User: The target is a TIGR03086 family metal-binding protein from Pseudonocardiaceae.

Target sequence: MTALVDMLDEAAEGFGGLVRTVAPGQWRLPTPCPDFTALAVVEHVVESLTQYADLVNINRFDPDVTVKLADTDVFAAYRAAAVRTISVWSRDGVIAAEHPMPWGLMPGRDLFGYLVLEHVVHGWDLATTTRQHIPFSYELVRAVDAIARDHSEQVLRQPYMFAAQVQVPGDAPLLDRLIGFLGRKTSAVD

Starting minibinder: RRERRRRFRQKLRMYGFFILAAIKHGSKKALENLIKFLKKLAEKVDSGDARPVQELIDFLEKLLKQ

Folding the sequences together gives this model.
């Protein structure tokens, strides 16, 4: 099992714990991610997990995959998708291989690293919205921060990637500094 | 606020990660194919999202010329 799989295992355990603990009235709350309710955040993560599993199992990236979840099924759906995708990507050679996107072969290591990043960042969205403790270790956050910062500002700030950085004190927790670097605005609910 | 436009923007965030991967590895062929993919996707968007999609395409085309 590679280091990236271990990181997704931790991220998925933490994210799943957040999902399990969301109170019934919280699913419709807006999150710091623009246009995402708490439910939509989890639907998006399940969509990503599904696309990642299908990329390996049937060599297909379907941009039209859409996940809609009933409030009572959210944890079960998330856990099933996470278990499936982790199992698929834990197979020998899968992370090390290239995978066929519609525009060409892409390295599995980069693709899977972004899945880990997505879990941590959206986990922050969900934890903040539902007032839960952040479940990610410093080491996981540090690894995700490194992935995010391994890109130029010019590239990161293109449409649909990340908004301009939000200022965060240099002595803030690493995750808060990462969230600000990725352009997250806590005023998305206003 | 239209739910379809919101879902479209949500999905394009995921494409952003895949675009980052393509740029990092720099194949001219991959960038050309990504531009074609985005142009095809742009045919499906509402007018409100057309400008940001075109800005992204323009950026990629400039990157390809370097």
């Amino acid at each position: 099992m590679t280091a990236l799989v271990d990181m997704l295992d931790e991220a998925a355990e933490g994210f799943g714990g957040l999902v399990r603990t969301v109170a019934p009235g919280q699913w419709r709350l807006p999150t710091p991610c623009p246009d995402f309710t708490a439910l939509a955040v989890v639907e998006h993560v399940v969509e990503s997990l599904t696309q990642y599993a299908d990329l390996v199992n049937i060599n297909r990236f379907d941009p039209d995959v859409t996940v809609k979840l009933a409030d009572t099924d959210v944890f079960a759906a998330y856990r099933a998708a996470a278990v499936r995708t982790i199992s698929v990507w834990s197979r020998d050679g899968v992370i090390a291989a290239e995978h066929p996107m519609p525009w060409g072969l892409m390295p599995g290591r980069d693709l899977f690293g972004y899945l880990v990043l997505e879990h941590v960042v959206h986990g922050w969205d969900l934890a903040t919205t539902t007032r839960q403790h952040i479940p990610f270790s410093y080491e996981l956050v540090r690894a995700v921060d490194a992935i995010a910062r391994d890109h130029s500002e010019q590239v990161l700030r293109q449409p649909y990637m990340f908004a301009a950085q939000v200022q965060v004190p240099g002595d803030a927790p690493l995750l808060d500094r990462l969230i600000g670097f990725l352009g997250r605005k806590t005023s998305a609910v206003d | 606020r239209r739910e379809r436009r919101r879902r479209f923007r949500q999905k394009l965030r995921m494409y952003g990660f895949f675009i980052l991967a393509a740029i990092k590895h720099g194949s001219k062929k991959a960038l050309e194919n990504l531009i074609k993919f985005l142009k095809k996707l742009a045919e499906k968007v509402d007018s409100g999202d057309a400008r940001p999609v075109q800005e992204l395409i323009d950026f990629l085309e400039k990157l390809l010329k370097q």

Reply: All structures and outcomes here are model predictions, unverified by measurement.

User: In the first round, how well does the binder bind after R13Y?

Reply: Probably about as well as before, so the starting design remains the incumbent. R13, on the binder's first helix, only grazes the target's C33, P34 and Y160. Tyrosine rests against the target's F36 and Y160, but binder V53 loses Y160, perhaps cancelling any gain.

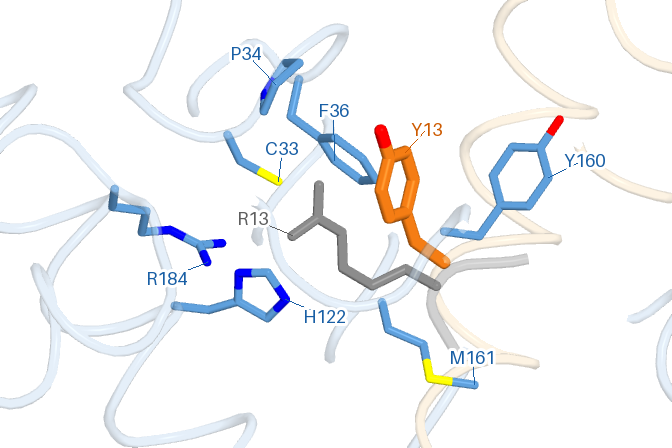
R13Y near target P34, F36 and Y160, with the old side chain gray, the new one orange and target residues blue. These views use one predicted model apiece and draw its polar contacts as dashes; the text counts only contacts that most of the models share.

User: Should A30I be considered a downgrade from the incumbent?

Reply: No, it is a large predicted upgrade and becomes the incumbent. On the second helix, A30 hardly reaches the target's W103 and M106, whereas isoleucine packs against both and G104. The larger hydrophobic side chain likely covers a greasy patch that alanine leaves exposed.

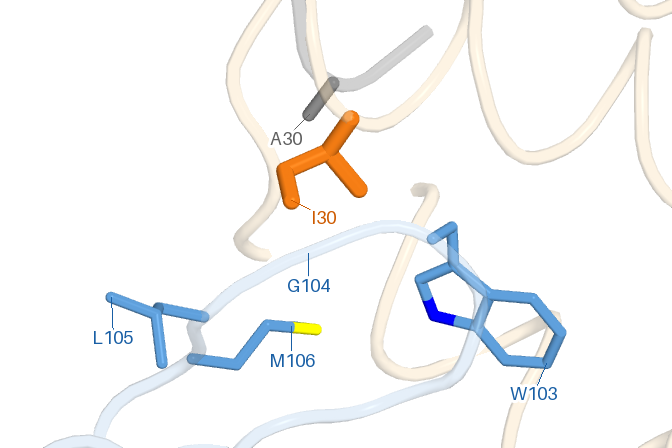
A30I beside target W103, G104 and M106.

User: Do A22M and F59L give the target a stronger partner?

Reply: No, a much weaker one is predicted, with no reliable binding arrangement. In the incumbent, A22 sits against the target's W103, and F59, on the third helix, covers the target's Q154, V155 and Q158. Methionine may crowd the tryptophan, or leucine may cover too little. Both are discarded.

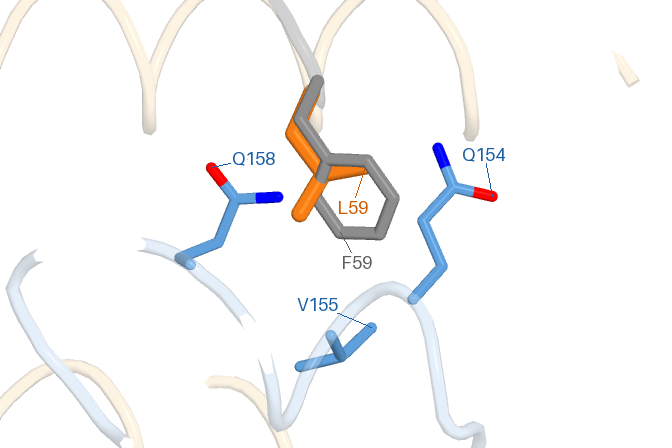
F59L beside target Q154, V155 and Q158.

User: Is the variant with Q10R, I30V and L34K predicted to be the better binder?

Reply: No, it is predicted far worse, and the model cannot place it with confidence. The incumbent's Q10 hydrogen-bonds to the target's D35 backbone, while I30 and L34 both lie against the target's W103. Shrinking one of those hydrophobic residues and charging the other could spoil that patch, though no replacement is tested alone.

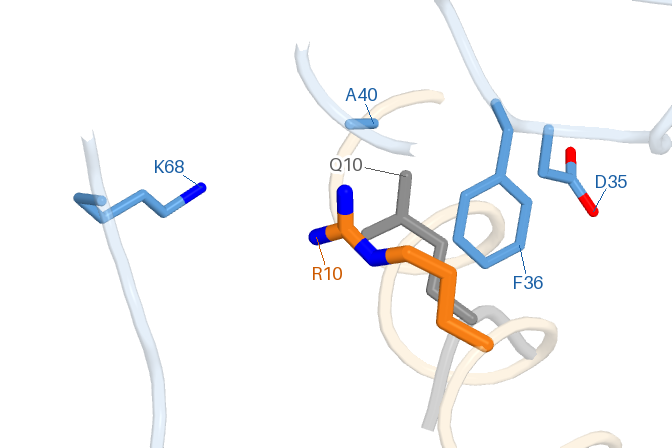
Q10R near target D35, F36 and K68, with the variant overlaid on the earlier design's pose.

User: Is binding preserved, improved or reduced following Y15R and A21G?

Reply: Reduced, according to the model. Arginine keeps Y15's hydrogen bond to the target's P63 backbone and adds a salt bridge to D64, but gives up the target's F61. Glycine loosens A21's contact with the target's Y114 and may weaken the helix. The new charge pair seems not to repay these losses.

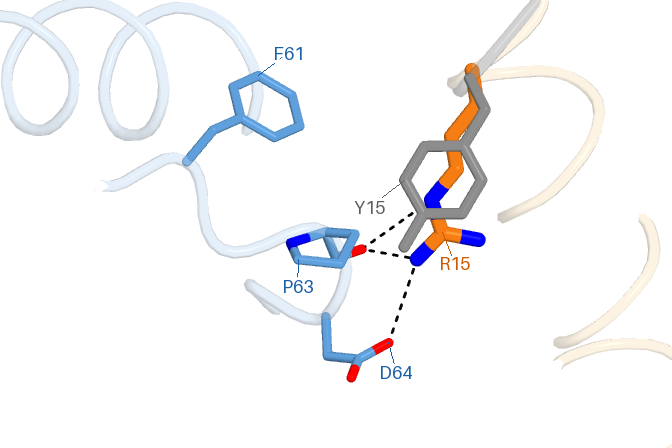
Y15R beside target F61, P63 and D64.

User: How well does it bind after R9P, N33A and L56F?

Reply: Probably far less well. Proline removes R9's salt bridge to the target's D35 and may distort the first helix. Alanine removes N33's hydrogen bond to the target's W103 backbone. F56 keeps the target's Q158 and adds M161, apparently too little compensation.

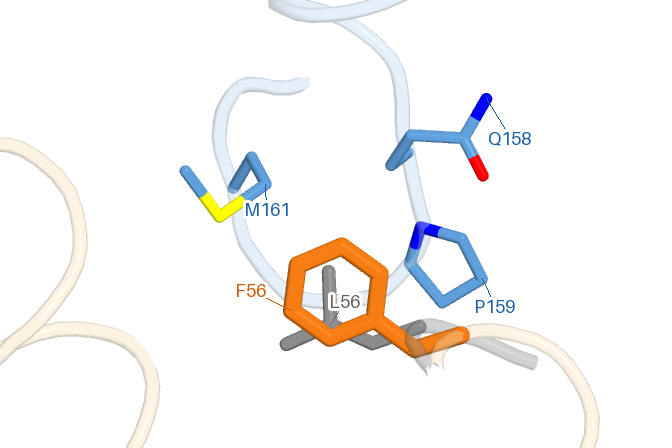
L56F beside target Q158, P159 and M161.

User: Would F18M with I30W be a downgrade?

Reply: Yes, a large predicted downgrade. Methionine touches the same target residues as F18, namely Y52, F61, M101 and W103, but may fill this aromatic pocket less snugly. Tryptophan at 30 trades the target's W103 for L105, suggesting it is too bulky for isoleucine's place. Either could be responsible.

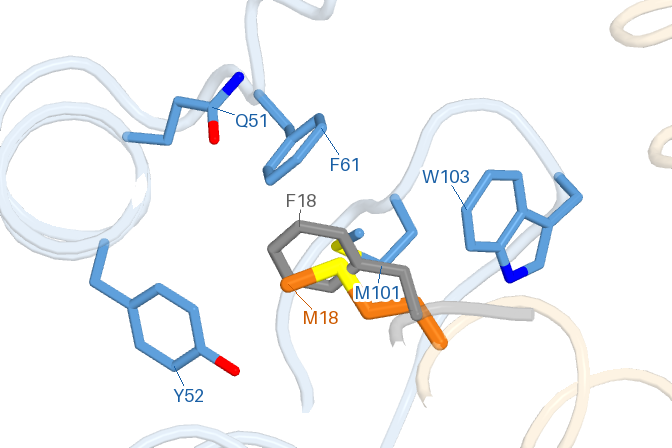
F18M among target Y52, F61, M101 and W103.

User: Do L20I and F59V make a stronger partner?

Reply: No, a weaker one is expected. I20 retains most of leucine's hydrophobic surroundings but exchanges the target's L156 for V155. V59 reaches only the target's Q158, losing Q154 and V155. Reduced coverage may matter, as may the poorer helix propensity of both beta-branched residues.

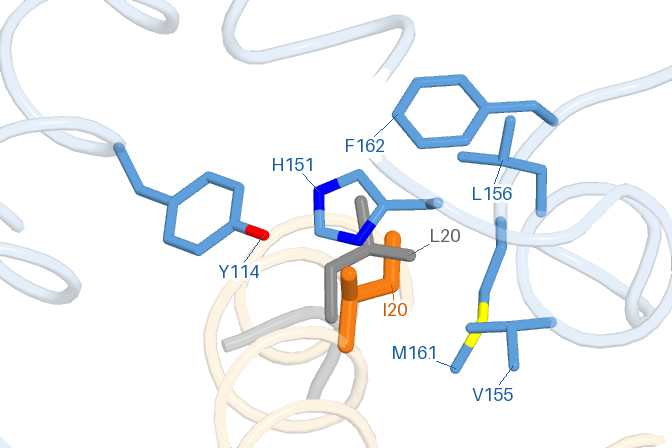
L20I among target Y114, H151, V155, L156 and M161.

User: Is the F18L, I30V and E55P variant predicted to be better?

Reply: No, predicted worse. L18 falls short of the target's Y52, and V30 keeps W103 but loses G104 and M106. P55 still touches the target's P159, though it may strain the third helix. Underfilled hydrophobic sites are a plausible cause, and the incumbent still carries only A30I.

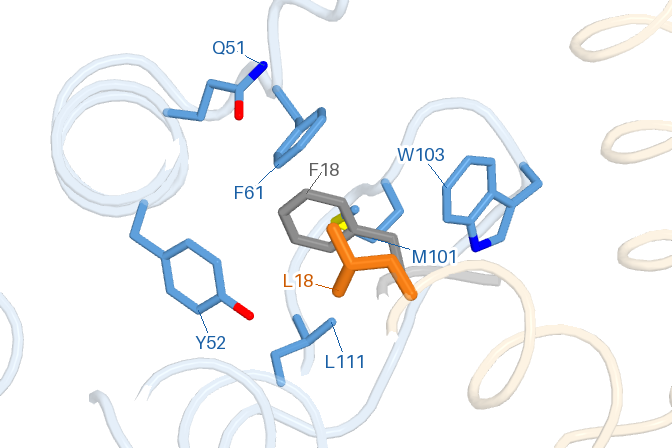
F18L among target Y52, F61, M101 and W103.

User: Is binding preserved, improved or reduced with F17Y and E55Q?

Reply: Improved, in the prediction, and both pass into the new incumbent. Like F17, tyrosine packs against the target's L117 and E118. It loses F162 but reaches H122, forming a hydrogen bond. Q55 touches the target's P159 just as glutamate does. The hydroxyl is an attractive explanation, but removing the charge at 55 may contribute.

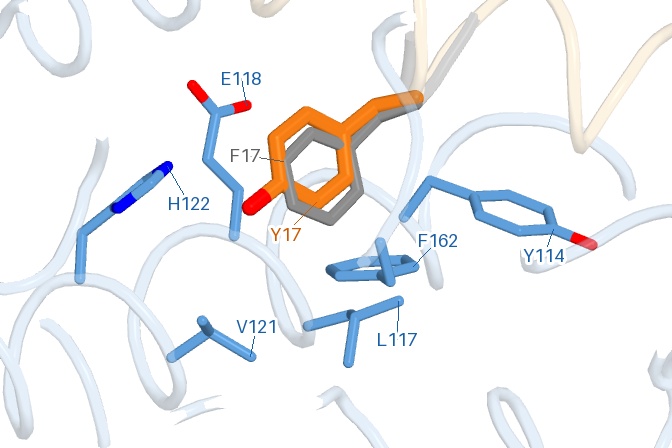
F17Y near target L117, E118, H122 and F162.

User: After R6K and M14R, how well does it bind?

Reply: Probably about as well, so neither is kept. K6 touches the target's D35 as arginine does. M14 rests on the target's H44, and R14 adds a salt bridge to E47 and hydrogen bonds to Q51 and the V65 backbone. However, binder K11 gives up E47 and V65 for D64, so the bonds seem largely redistributed.

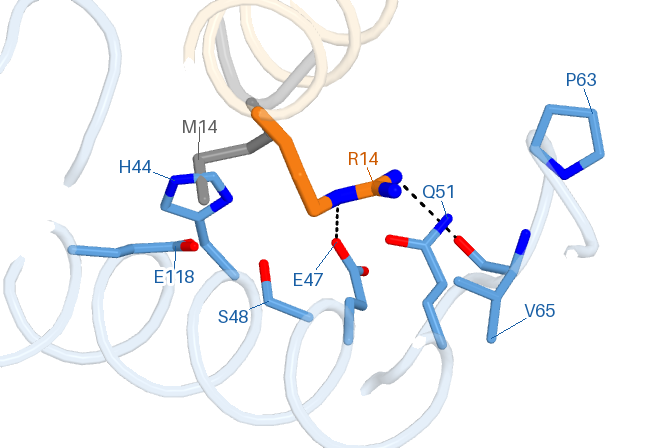
M14R near target H44, E47, Q51 and V65.

User: Should Y17P count as a downgrade?

Reply: Yes, a predicted downgrade. Proline touches the target's Y114 and E118 but loses L117 and the hydrogen bond to H122. It also lacks the backbone NH that a helix needs, so both contacts and helix shape probably suffer.

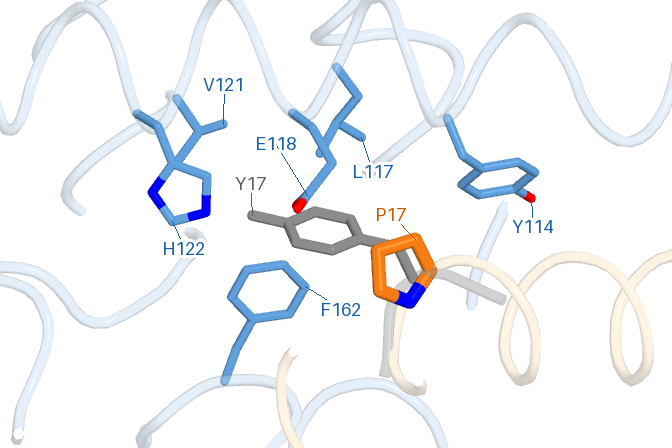
Y17P near target Y114, L117, E118 and H122.

User: Does M14R with P52G give the target a stronger partner?

Reply: No, a predicted equivalent, and the incumbent stands. R14 again takes the target's E47 from binder K11. Glycine nearly abandons P52's contacts with the target's P159 and Y160, while the binder's D49 backbone gains a hydrogen bond to Y160. P52 appears dispensable in this combination.

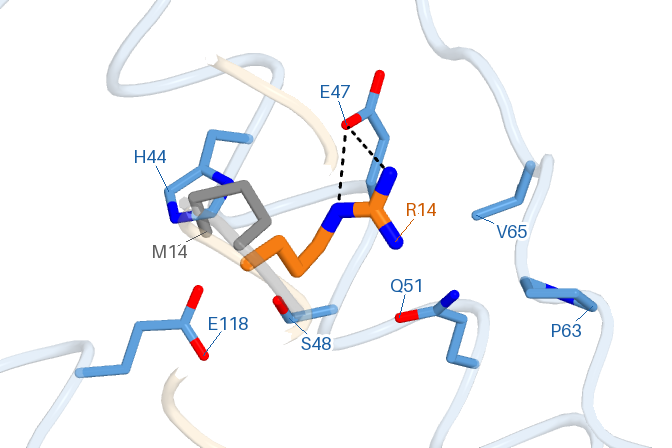
M14R near target H44, E47, S48 and Q51.

User: Is L20K predicted to be the better binder?

Reply: No, predicted worse. L20 nestles among the target's Y114, H151, L156 and M161, whereas lysine keeps only H151, and the binder shifts position. This largely nonpolar pocket probably accommodates a charge poorly.

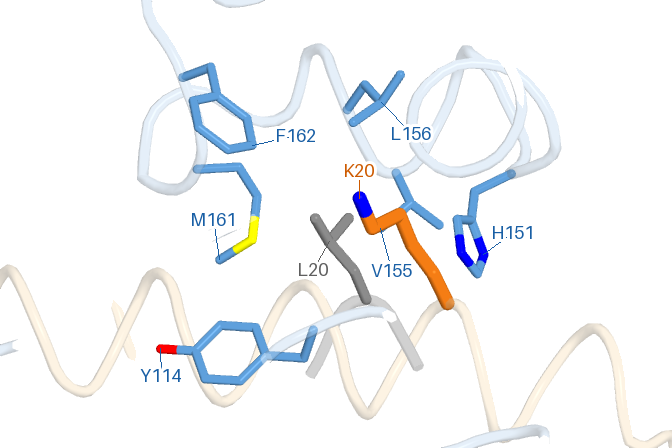
L20K near target Y114, H151, L156 and M161.

User: Is binding preserved, improved or reduced following L34A?

Reply: Greatly reduced, the model predicts. Alanine still touches the target's W103, as leucine does, and although binder F37 loses the target's P102, the contacts do not explain so large a drop. Leucine's bulk may bury the tryptophan better or support the binder's own core.

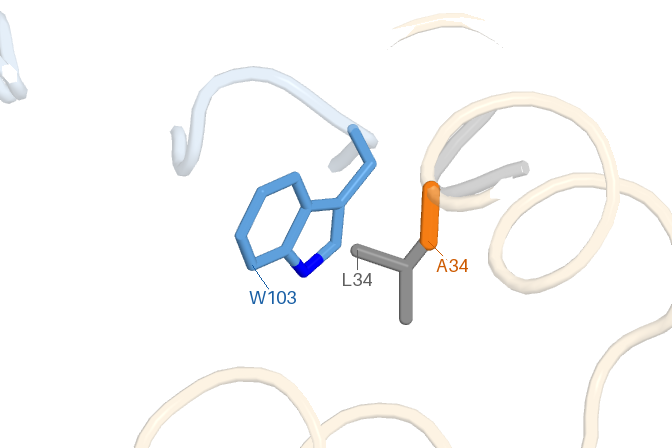
L34A beside target W103.

User: How well does it bind after Q10R, L12M and G16A?

Reply: Probably better than before, and all three are kept. R10 preserves glutamine's hydrogen bond to the target's D35 backbone and packs against that acidic residue, despite the target's positive K68 nearby. M12, like leucine, touches the target's Y160. A16 settles against the target's M161, which glycine only brushes, and may steady the helix. The credit cannot be divided, but Q10R is evidently tolerated here, unlike in its earlier combination.

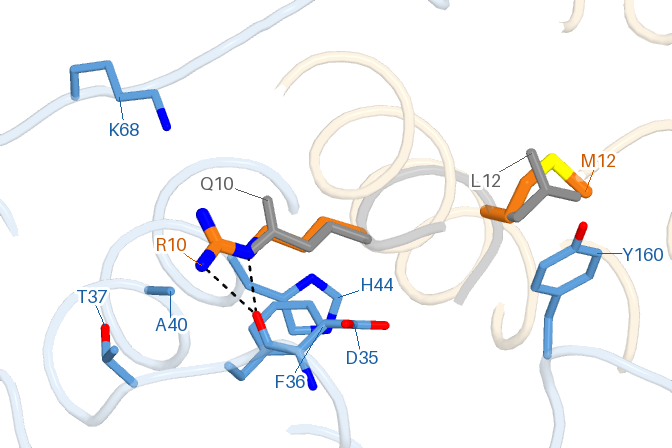
Q10R and L12M near target D35, F36, K68 and Y160.

User: Which design is best overall, and what does this target want?

Reply: The latest incumbent, carrying Q10R, L12M, G16A, F17Y, A30I and E55Q, is predicted to bind far better than the start, with a confidently modelled interface.

Final sequence: RRERRRRFRRKMRMYAYFILAAIKHGSKKILENLIKFLKKLAEKVDSGDARPVQQLIDFLEKLLKQ

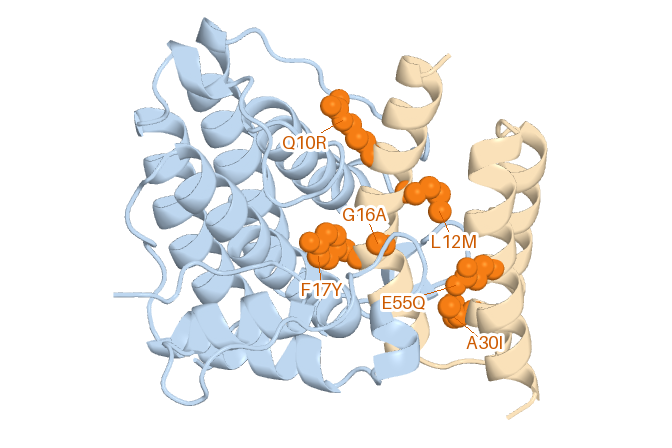
The final complex, with the target pale blue, the binder pale orange and changed side chains as orange spheres.

The predictions favor well-fitted hydrophobic side chains around the target's W103, especially binder I30 and L34, and leucine at 20 in the pocket by the target's Y114 and M161. At 17 they favor tyrosine, which reaches the target's H122. With less certainty, because replacements come in groups, they favor aromatic residues at binder positions 15, 18 and 59, alanine at 16, 21 and 22, and the polar contacts of binder R9 and N33.

They disfavor charge at 20, alanine at 34 and proline at 17, and probably valine or tryptophan at 30. Extra contacts from tyrosine at 13 or arginine at 14 bring no clear predicted gain.